Reading a nanobody interface through its mutants

The starting design is a nanobody modelled with all three of its binding loops, CDR1 to CDR3, against the helices and loops of a TNase-like domain-containing protein from unclassified Flavobacteriaceae. Every structure and binding outcome here is computed, with nothing measured at the bench.

Target sequence: MKKLLLVLFFIPLVSFGQTHSIKRVIDGDTFIIDNGERVRMIGINAPELKDQFGIESKNHLEKLIQYKQVTLVKDDLTKNRDYFKRLLRYVYVGETDISLKMISDGFAKAYLKYKFSKAEQYKLAAKD

Starting binder: EVQLVESGGGLVQAGGSLRLSCVASGITVRRSAIAWYRQPPGNERDWVATITRIATFYADSVKGRFTVSRDNAKNTLYLQMNSLEPEDTATYYCWDYWERIWGQGTLVTVSS

Here is the predicted structure of the unmutated complex.
């Protein structure tokens, strides 16, 4: 005789940002989404494309996001847009923080010049 | 203070091998993006290879002949150079992409 096991999962209410498709990756920290907006990822700095490593950094970001749905999350500590009018966002694929992944994989560094909410986490990922 | 110190250069006959070392201080090579560059006599610095935490990349001219590696315990980067050709004659430098610093270089001379 099998007993029916009722498992009640308490799933906390999680507020997700809207998901987007990637139109084009520009470099290792910047991309364009399906609505034409340019997104600058908070808290990282990728090598410039004129450097050989900048190409590899861009390709790595493409591998992580190009054919995925991304969630964009604003940080209350940062502006909505930078001086160049790019959206400043954290970027997720599922539960994976893509900025953190770029740092831990060694394709970008933590960019700590400006305050942002995840600065301590990104700093630790950059150090080991 | 961040420093990169190259060593292991010297004179070698074509077809021979050398291993270069780049000892780092003030940074941890495990987490760094570090490259080997070379400057042939009278020419600009050329990219040779880059190592990151999870991947290595090589210039086409050295693929299959050169291997970059690291020893995290010694905080040291290596460039193993095999099947050397006279065109490989250069001063070889380490470069840290994040700190944007060069080592002082080590001279490799490949005689024909």
């Amino acid at each position: 005789m099998k007993k029916l096991l009722l498992v009640l999962f308490f799933i906390p209410l999680v507020s997700f940002g809207q998901t987007h498709s990637i139109k084009r990756v520009i470099d290792g920290d910047t991309f364009i989404i399906d609505n034409g907006e340019r997104v600058r990822m908070i808290g990282i700095n990728a090598p410039e494309l004129k450097d050989q490593f900048g190409i590899e950094s861009k390709n790595h970001l493409e591998k992580l996001i190009q054919y995925k749905q991304v969630t964009l999350v604003k940080d209350d500590l940062t502006k909505n847009r930078d001086y160049f009018k790019r959206l400043l966002r954290y970027v997720y694929v599922g539960e994976t923080d893509i900025s953190l992944k770029m740092i831990s994989d060694g394709f970008a560094k933590a960019y700590l010049k400006y305050k942002f909410s995840k600065a301590e986490q990104y700093k630790l990922a950059a150090k080991d | 203070e961040v420093q990169l110190v190259e060593s292991g250069g010297g004179l070698v006959q074509a077809g021979g091998s050398l291993r270069l070392s780049c000892v780092a201080s003030g940074i941890t090579v495990r987490r760094s993006a570090i490259a080997w560059y070379r400057q042939p006599p009278g020419n600009e610095r050329d990219w040779v290879a880059t190592i990151t935490r999870i991947a290595t990349f090589y210039a086409d001219s050295v693929k299959g002949r050169f291997t970059v590696s690291r020893d995290n315990a010694k905080n040291t980067l290596y460039l193993q150079m095999n099947s050397l050709e006279p065109e490989d004659t250069a001063t070889y430098y380490c470069w840290d992409y994040w700190e944007r610093i060069w080592g002082q270089g080590t001279l490799v001379t490949v005689s024909s």

Numbering runs sequentially along each chain, without an antibody scheme. Mutated residues always belong to the binder, and the residues they touch belong to the target.

The binder's Ala33, Thr52, Tyr97 and Trp98 gather around target Phe53, while its Ile54, Phe57 and Trp98 meet target Phe107. Binder arginines form salt bridges with target Asp51 and Asp128. Each mutant is built on and compared with the baseline, the best design so far.

What would you expect from Thr50 to Ser, Thr52 to Val and Ile54 to Leu, all in CDR2? Thr50 grazes target Phe53, Thr52 rests on it, and Ile54 lies against Asp105 and Phe107. Expect stronger predicted binding; all three mutations enter the baseline. Ser50 now packs against Phe53 and Val52 reaches both phenylalanines, while Leu54 only brushes Asp105. A more hydrophobic residue between two rings plausibly helps, though no mutation is isolated.

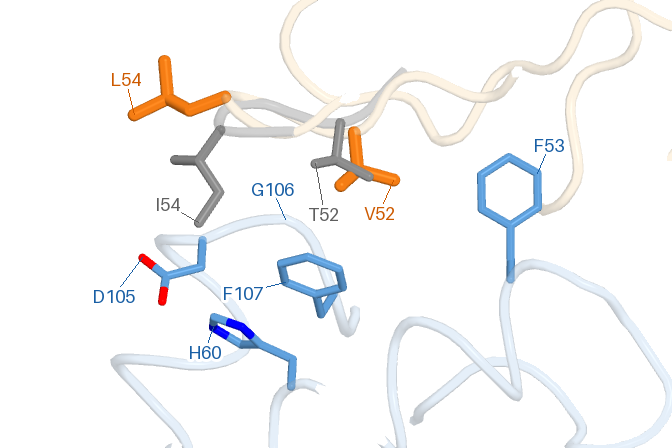
Thr52 to Val and Ile54 to Leu near target Phe53, Asp105 and Phe107, with old side chains gray, new ones orange and target residues blue. Here and below, any dashes link polar atoms that lie close in one sampled model; the text counts only contacts that most of the models share.

What is the verdict on Leu54 to Ile, where the leucine skims target Asp105? Very favorable: predicted binding is much stronger, and Ile54 joins Ser50 and Val52 in the baseline. It packs against Asp105 and Phe107 and makes a backbone-to-backbone hydrogen bond with Asp105. Branching next to the backbone probably suits this spot, so the earlier gain likely came despite the leucine.

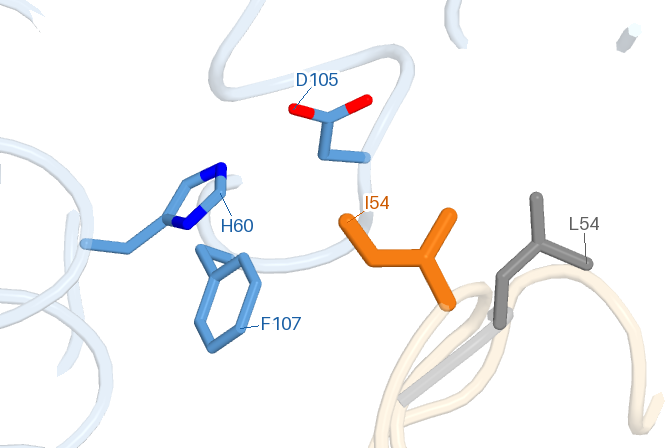
Leu54 to Ile beside target His60, Asp105 and Phe107.

Does Val52 to Pro make the binder less sticky? The valine touches target Phe53, Gly106 and Phe107. Yes, much less sticky in the prediction, so valine stays. Proline keeps both rings but loses Gly106, and its constrained backbone may distort CDR2.

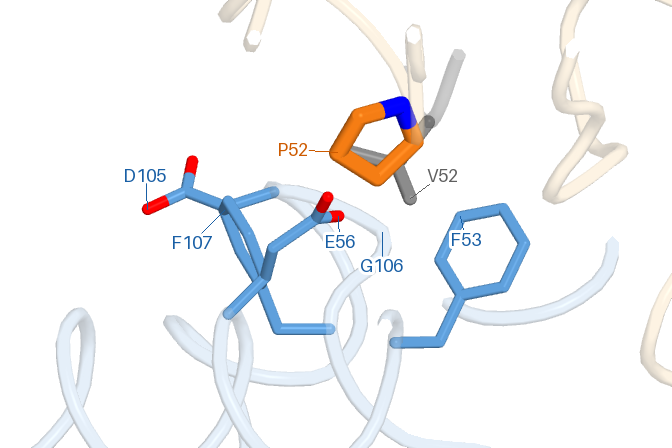
Val52 to Pro near target Phe53, Gly106 and Phe107.

What happens with Ala35 to Val, at a CDR1 position that rests against target Phe53? Predicted binding gets weaker, and alanine stays. Valine finds no lasting contact, which suggests there is little room for its extra methyl groups.

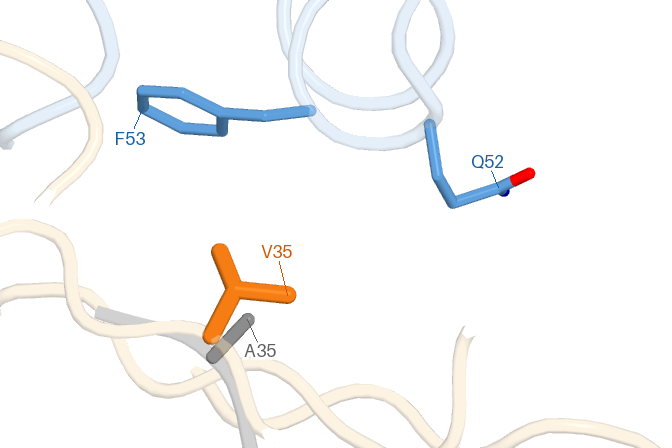
Ala35 to Val near target Gln52 and Phe53.

What would you expect from Trp98 to Tyr in CDR3? The tryptophan spans target Asn45, Ala46, Pro47, Ala108 and Lys109. Expect far weaker predicted binding, leaving the baseline as it is. Tyrosine holds only Lys109, and the binder's Ile54 loses its backbone hydrogen bond. A single ring seems too small to bridge these two target loops.

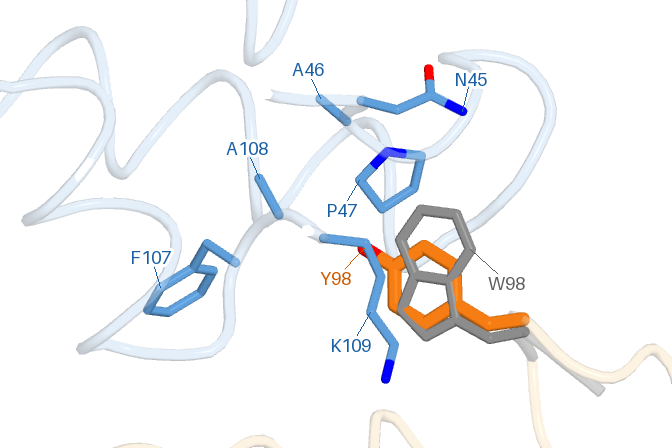
Trp98 to Tyr among target Asn45, Ala46, Pro47, Ala108 and Lys109.

What is the verdict on Arg30 to Lys, Ile54 to Pro and Arg100 to Lys? Arg30 in CDR1 hydrogen-bonds to the backbone of target Asp128, Ile54 holds Asp105 and Phe107, and Arg100 in CDR3 pairs with Asp51. Very unfavorable: predicted binding falls sharply, and none is kept. Lys30 and Pro54 make only glancing contacts, and Lys100 loses the salt bridge. Lysine keeps the charge but lacks arginine's broad hydrogen-bonding head, and proline stiffens the loop, so any could contribute.

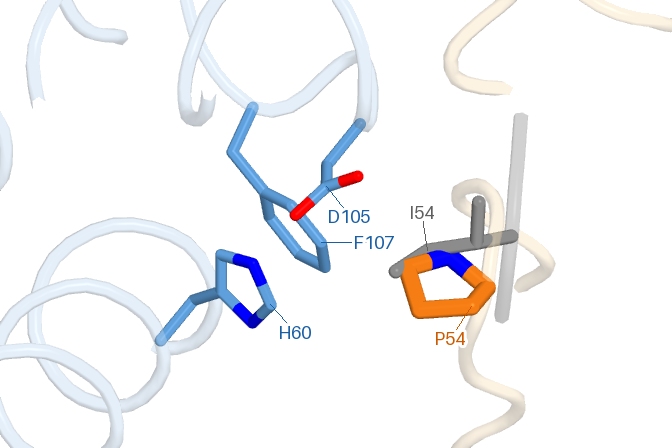
Ile54 to Pro beside target His60, Asp105 and Phe107.

Is the binder less sticky with Ala33 to Ser, where the CDR1 alanine meets target Phe53? No, it is predicted to be about equally sticky, and the baseline keeps alanine. Serine, similarly small, touches the same ring. Hydrogen bonds from binder Tyr37 and Ser50 to target Gln52 disappear, so their loss alone need not be costly.

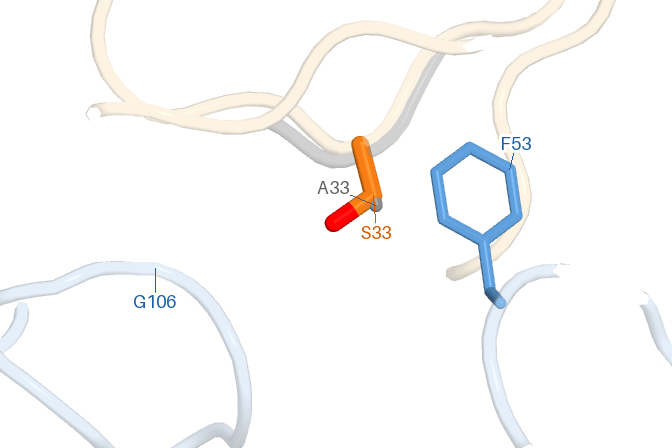
Ala33 to Ser near target Phe53 and Gly106.

What happens with Arg30 to Gly, Ser50 to Thr and Ile54 to Val? Arg30 bonds to target Asp128, Ser50 touches Gln52 and Phe53, and Ile54 contacts Asp105 and Phe107. Modelled binding weakens, and the mutant is set aside. Gly30 and Thr50 have no stable partners. Val54 keeps its Asp105 packing but loses Phe107 and the backbone bond, perhaps because it is one carbon short, though the cost may be shared.

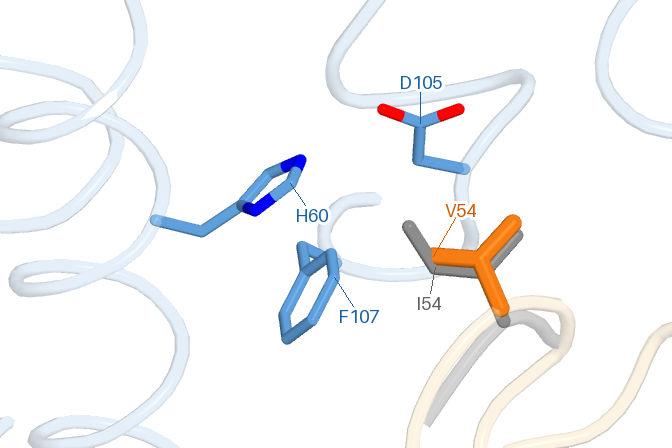
Ile54 to Val beside target His60, Asp105 and Phe107.

What would you expect from Ile34 to Phe, Ile54 to Tyr and Phe57 to Leu? Ile34 in CDR1 grazes target Phe53, Ile54 lies on Asp105 and Phe107, and Phe57 in CDR2 covers Glu56 and Phe107. Expect a large predicted loss; the baseline holds. Leu57 keeps both partners, Phe34 has none, and Tyr54 merely skims Ser104, Asp105 and Asp128. A poorly fitting ring at 54 is one possible cause.

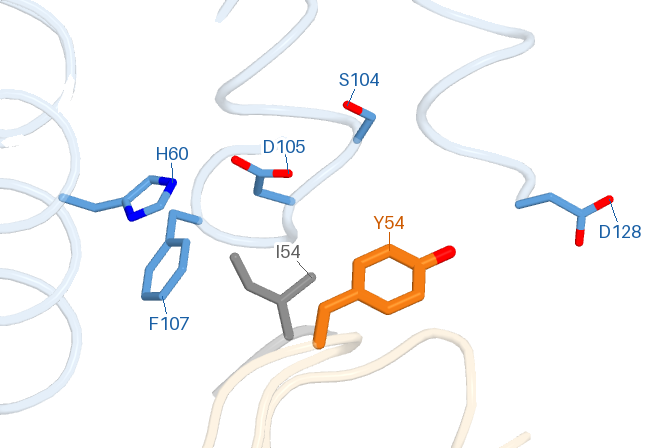
Ile54 to Tyr near target Ser104, Asp105, Phe107 and Asp128.

What is the verdict on Ser50 to Arg, where serine hydrogen-bonds to target Gln52 and touches Phe53? Unfavorable: predicted binding is weaker, so serine stays. Arginine forms salt bridges with Asp51 and Glu56 and still touches Phe53, but binder Ala35 loses that ring. Crowding may outweigh the new charge pairs.

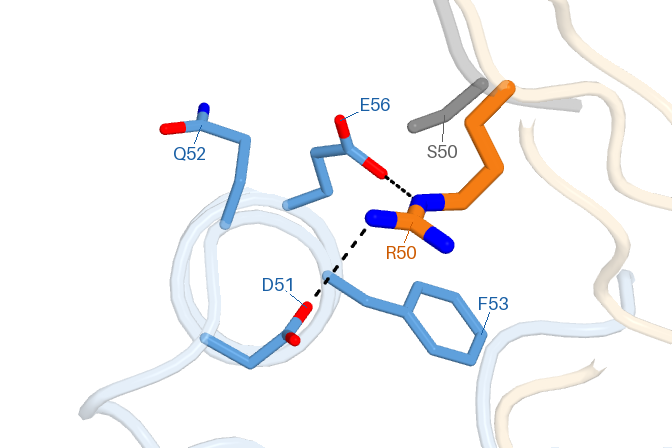
Ser50 to Arg among target Asp51, Gln52, Phe53 and Glu56.

Do Arg30 to Leu, Trp98 to Phe and Arg100 to Leu make the binder less sticky? The arginines engage target Asp128 and Asp51, and the tryptophan bridges two loops. Yes, predicted binding drops steeply, and all are dropped. Neither leucine finds a steady partner. Phe98 touches Phe53, Ala108 and Lys109 but misses Asn45 through Pro47. Lost polar bonds and a smaller ring probably both matter.

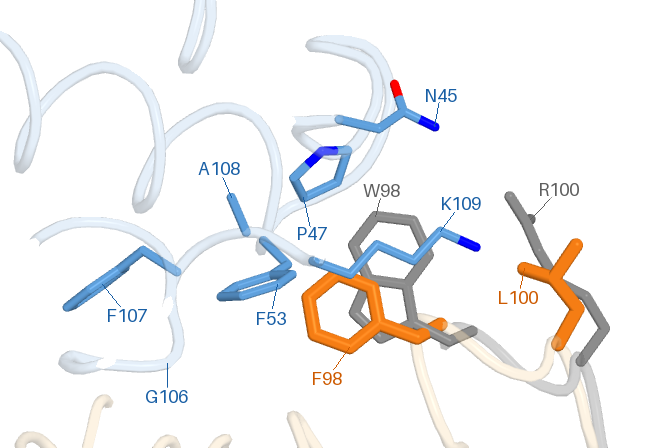
Trp98 to Phe and Arg100 to Leu, with target Asn45, Pro47, Phe53, Ala108 and Lys109.

What happens with Val52 to Arg, Phe57 to Trp and Trp95 to Gly? Val52 and Phe57 share target Phe107, and Trp95 in CDR3 leans on Gln52. Predicted binding gets much weaker, and nothing carries forward. Arg52 keeps both phenylalanines and adds a salt bridge to Glu56, but Trp57 loses Phe107 and Gly95 has no lasting contact. The disturbed packing may cost more than the bridge returns.

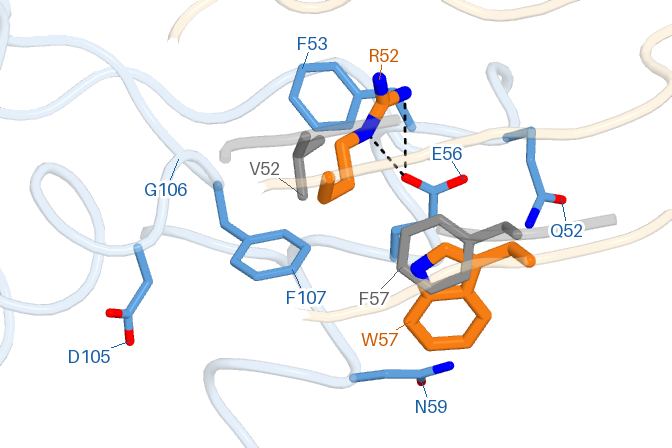
Val52 to Arg and Phe57 to Trp near target Phe53, Glu56 and Phe107.

What would you expect from Ile34 to Met, Val52 to Asn and Tyr97 to Arg? Ile34 and Val52 both meet target Phe53, while Tyr97 in CDR3 packs against Pro47, Asp51 and Phe53 and hydrogen-bonds to Asp51 and the Glu48 backbone. Expect far weaker predicted binding, with no change of baseline. The complex is too uncertain to read contacts from. Polar replacements around Phe53 are a plausible cause.

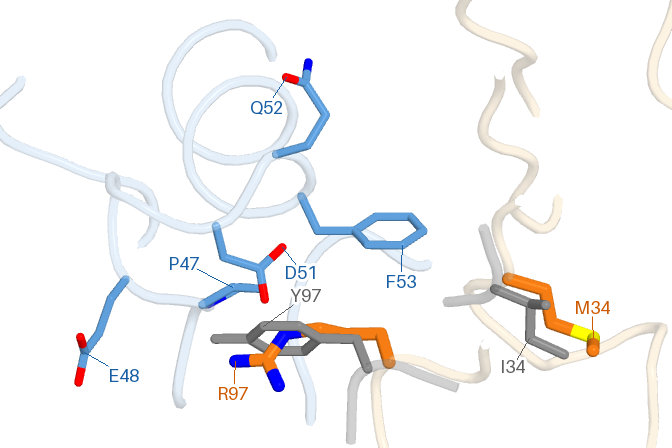
Tyr97 to Arg and Ile34 to Met, with target Pro47, Glu48, Asp51 and Phe53.

What is the verdict on Arg31 to Tyr, Ile34 to Phe and Ile54 to Leu? Arg31 in CDR1 bonds to the backbone of target Ala126 and Lys127 and touches Asp128, Ile34 grazes Phe53, and Ile54 holds Asp105 and Phe107. Strongly unfavorable in the prediction, so none is kept. Tyr31 retains Lys127 and gains a bond to Lys109, Phe34 still grazes Phe53, and Leu54 loses its hold. The leucine is a likely contributor, given the earlier single mutation there.

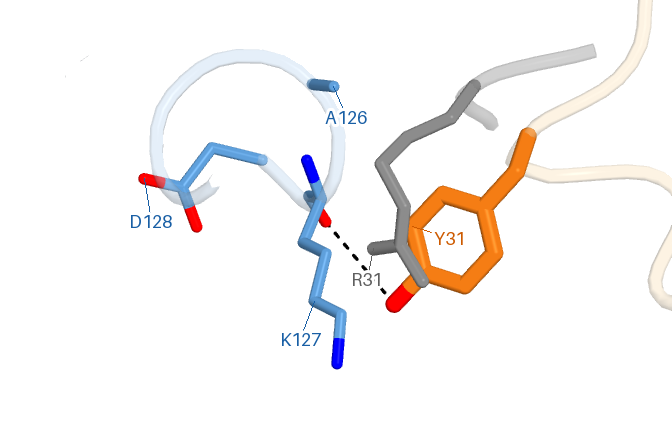
Arg31 to Tyr beside target Ala126, Lys127 and Asp128.

Is the binder less sticky with Arg30 to Gly, Ser50 to Thr and Ile54 to Thr? These positions contact target Asp128, the Gln52 and Phe53 pair, and the Asp105 and Phe107 pair, respectively. Yes, it is predicted to be less sticky, and the baseline stands. Gly30 and Thr50 again lack partners. Thr54 hydrogen-bonds to the Asp105 backbone but misses Phe107, hinting that branching without hydrophobic reach is not enough.

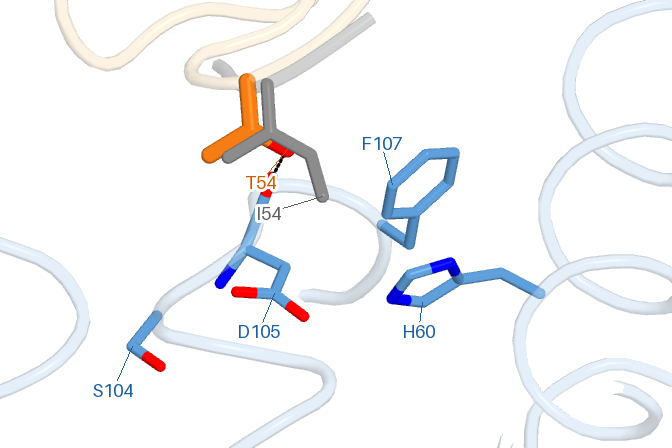
Ile54 to Thr near target Ser104, Asp105 and Phe107.

What happens with Ile51 to Val, Ile54 to Pro and Arg100 to Tyr? Ile51 in CDR2 brushes target Phe53, Ile54 bonds to Asp105, and Arg100 pairs with Asp51. Predicted binding weakens greatly, and the mutant is discarded. No reliable binding arrangement emerges, so contacts cannot explain it, although proline may strain the loop and tyrosine cannot form a salt bridge.

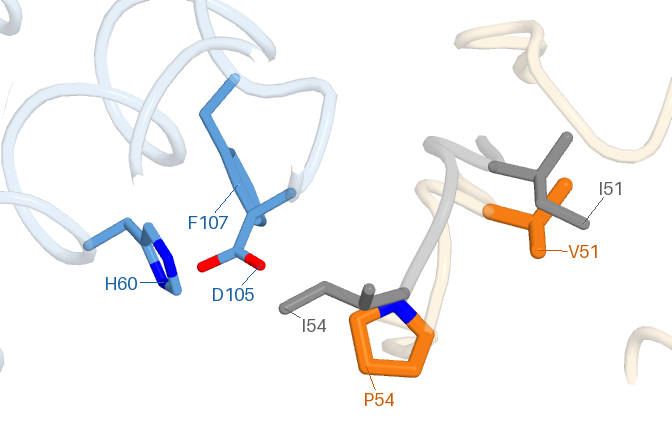
Ile54 to Pro and Ile51 to Val, with target His60, Asp105 and Phe107.

What would you expect from Ala33 to Tyr, Arg53 to His and Trp95 to Ser? Ala33 touches target Phe53, Arg53 in CDR2 bonds to the Ser104 backbone and pairs with Asp128, and Trp95 rests on Gln52. Expect much weaker predicted binding; none is adopted. Tyr33 gains packing on Pro47 and Phe107 and hydrogen bonds to the Gly106 and Ala108 backbone. However, His53 only touches Asp105 and Ser95 has no steady partner. Those losses, or crowding by tyrosine, could be responsible.

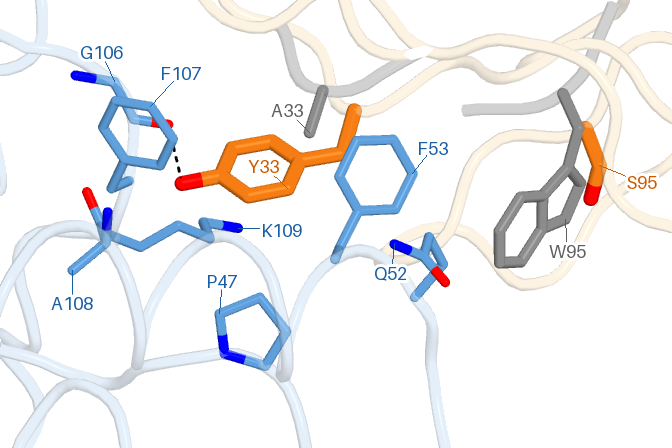
Ala33 to Tyr and Trp95 to Ser, with target Pro47, Gln52, Phe53, Gly106 and Phe107.

What is the verdict on Arg30 to Lys, Val52 to Ile and Phe57 to Ile? Arg30 bonds to target Asp128, Val52 touches Phe53, Gly106 and Phe107, and Phe57 covers Glu56 and Phe107. Very unfavorable for predicted binding, so the baseline remains. Lys30 lets go, Ile52 trades Gly106 for Glu56, and Ile57 loses Phe107. Similar chemistry apparently cannot replace shape, though no single mutation can be blamed.

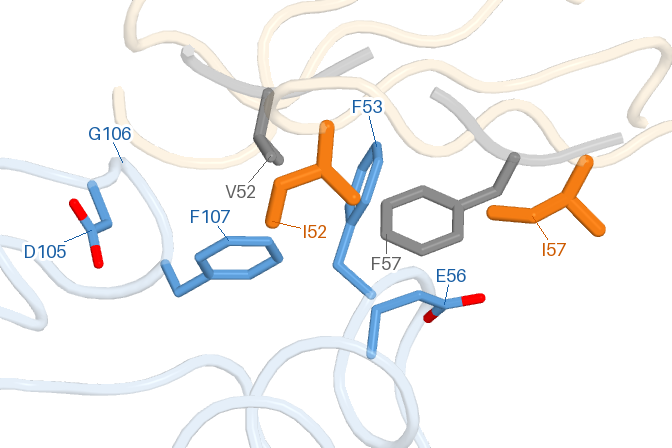
Val52 to Ile and Phe57 to Ile near target Phe53, Glu56, Gly106 and Phe107.

Does Phe57 to Leu alone make the binder less sticky? The ring lies against target Glu56 and Phe107. Yes, far less sticky in the prediction, and phenylalanine stays. Leucine keeps only Glu56 here. Since it reached Phe107 in an earlier mutant that also fared badly, the flat aromatic shape may matter beyond simply making contact.

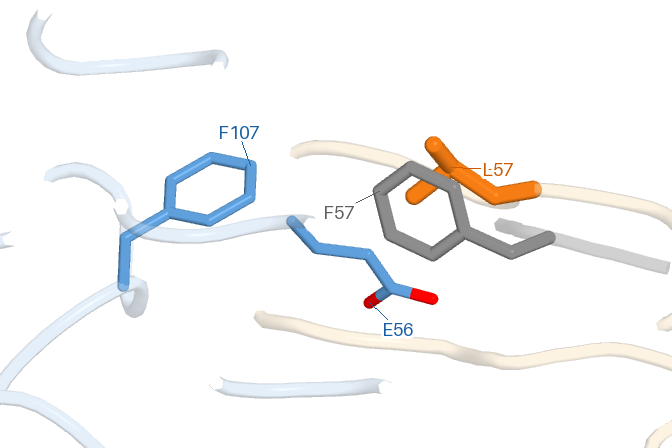
Phe57 to Leu beside target Glu56 and Phe107.

The best design overall is the second mutant, which differs from the start only by Thr50 to Ser and Thr52 to Val. It is predicted to bind far better than the start, with a confidently modelled interface.

Final binder: EVQLVESGGGLVQAGGSLRLSCVASGITVRRSAIAWYRQPPGNERDWVASIVRIATFYADSVKGRFTVSRDNAKNTLYLQMNSLEPEDTATYYCWDYWERIWGQGTLVTVSS

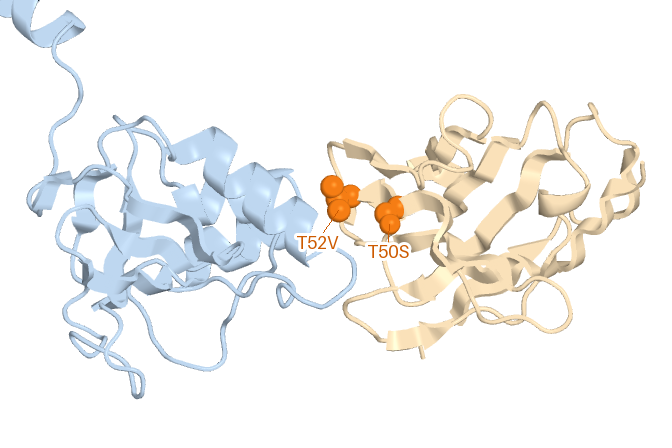
The whole final complex, with the target pale blue, the binder pale orange and side chains that differ from the start as orange spheres.

The predictions favor close packing around target Phe53 and Phe107. Near Phe53, they prefer small binder residues: alanine or serine at 33, alanine at 35 and serine at 50. Valine at 52 touches both rings, while isoleucine at 54 and phenylalanine at 57 cover Phe107. Tryptophan at 98 bridges the target loops carrying Pro47 and Lys109.

Around this core, the favored design keeps binder Tyr97 against target Pro47, Asp51 and Phe53, Trp95 against Gln52, Arg100 paired with Asp51, and Arg30, Arg31 and Arg53 around Asp128. These were changed only in combinations, so their individual worth is less certain.

The predictions argue against proline in CDR2, extra bulk at 35 or 50, leucine at 54 or 57, and a smaller ring at 98. They also discourage adding salt bridges at the expense of fit around the two target phenylalanines.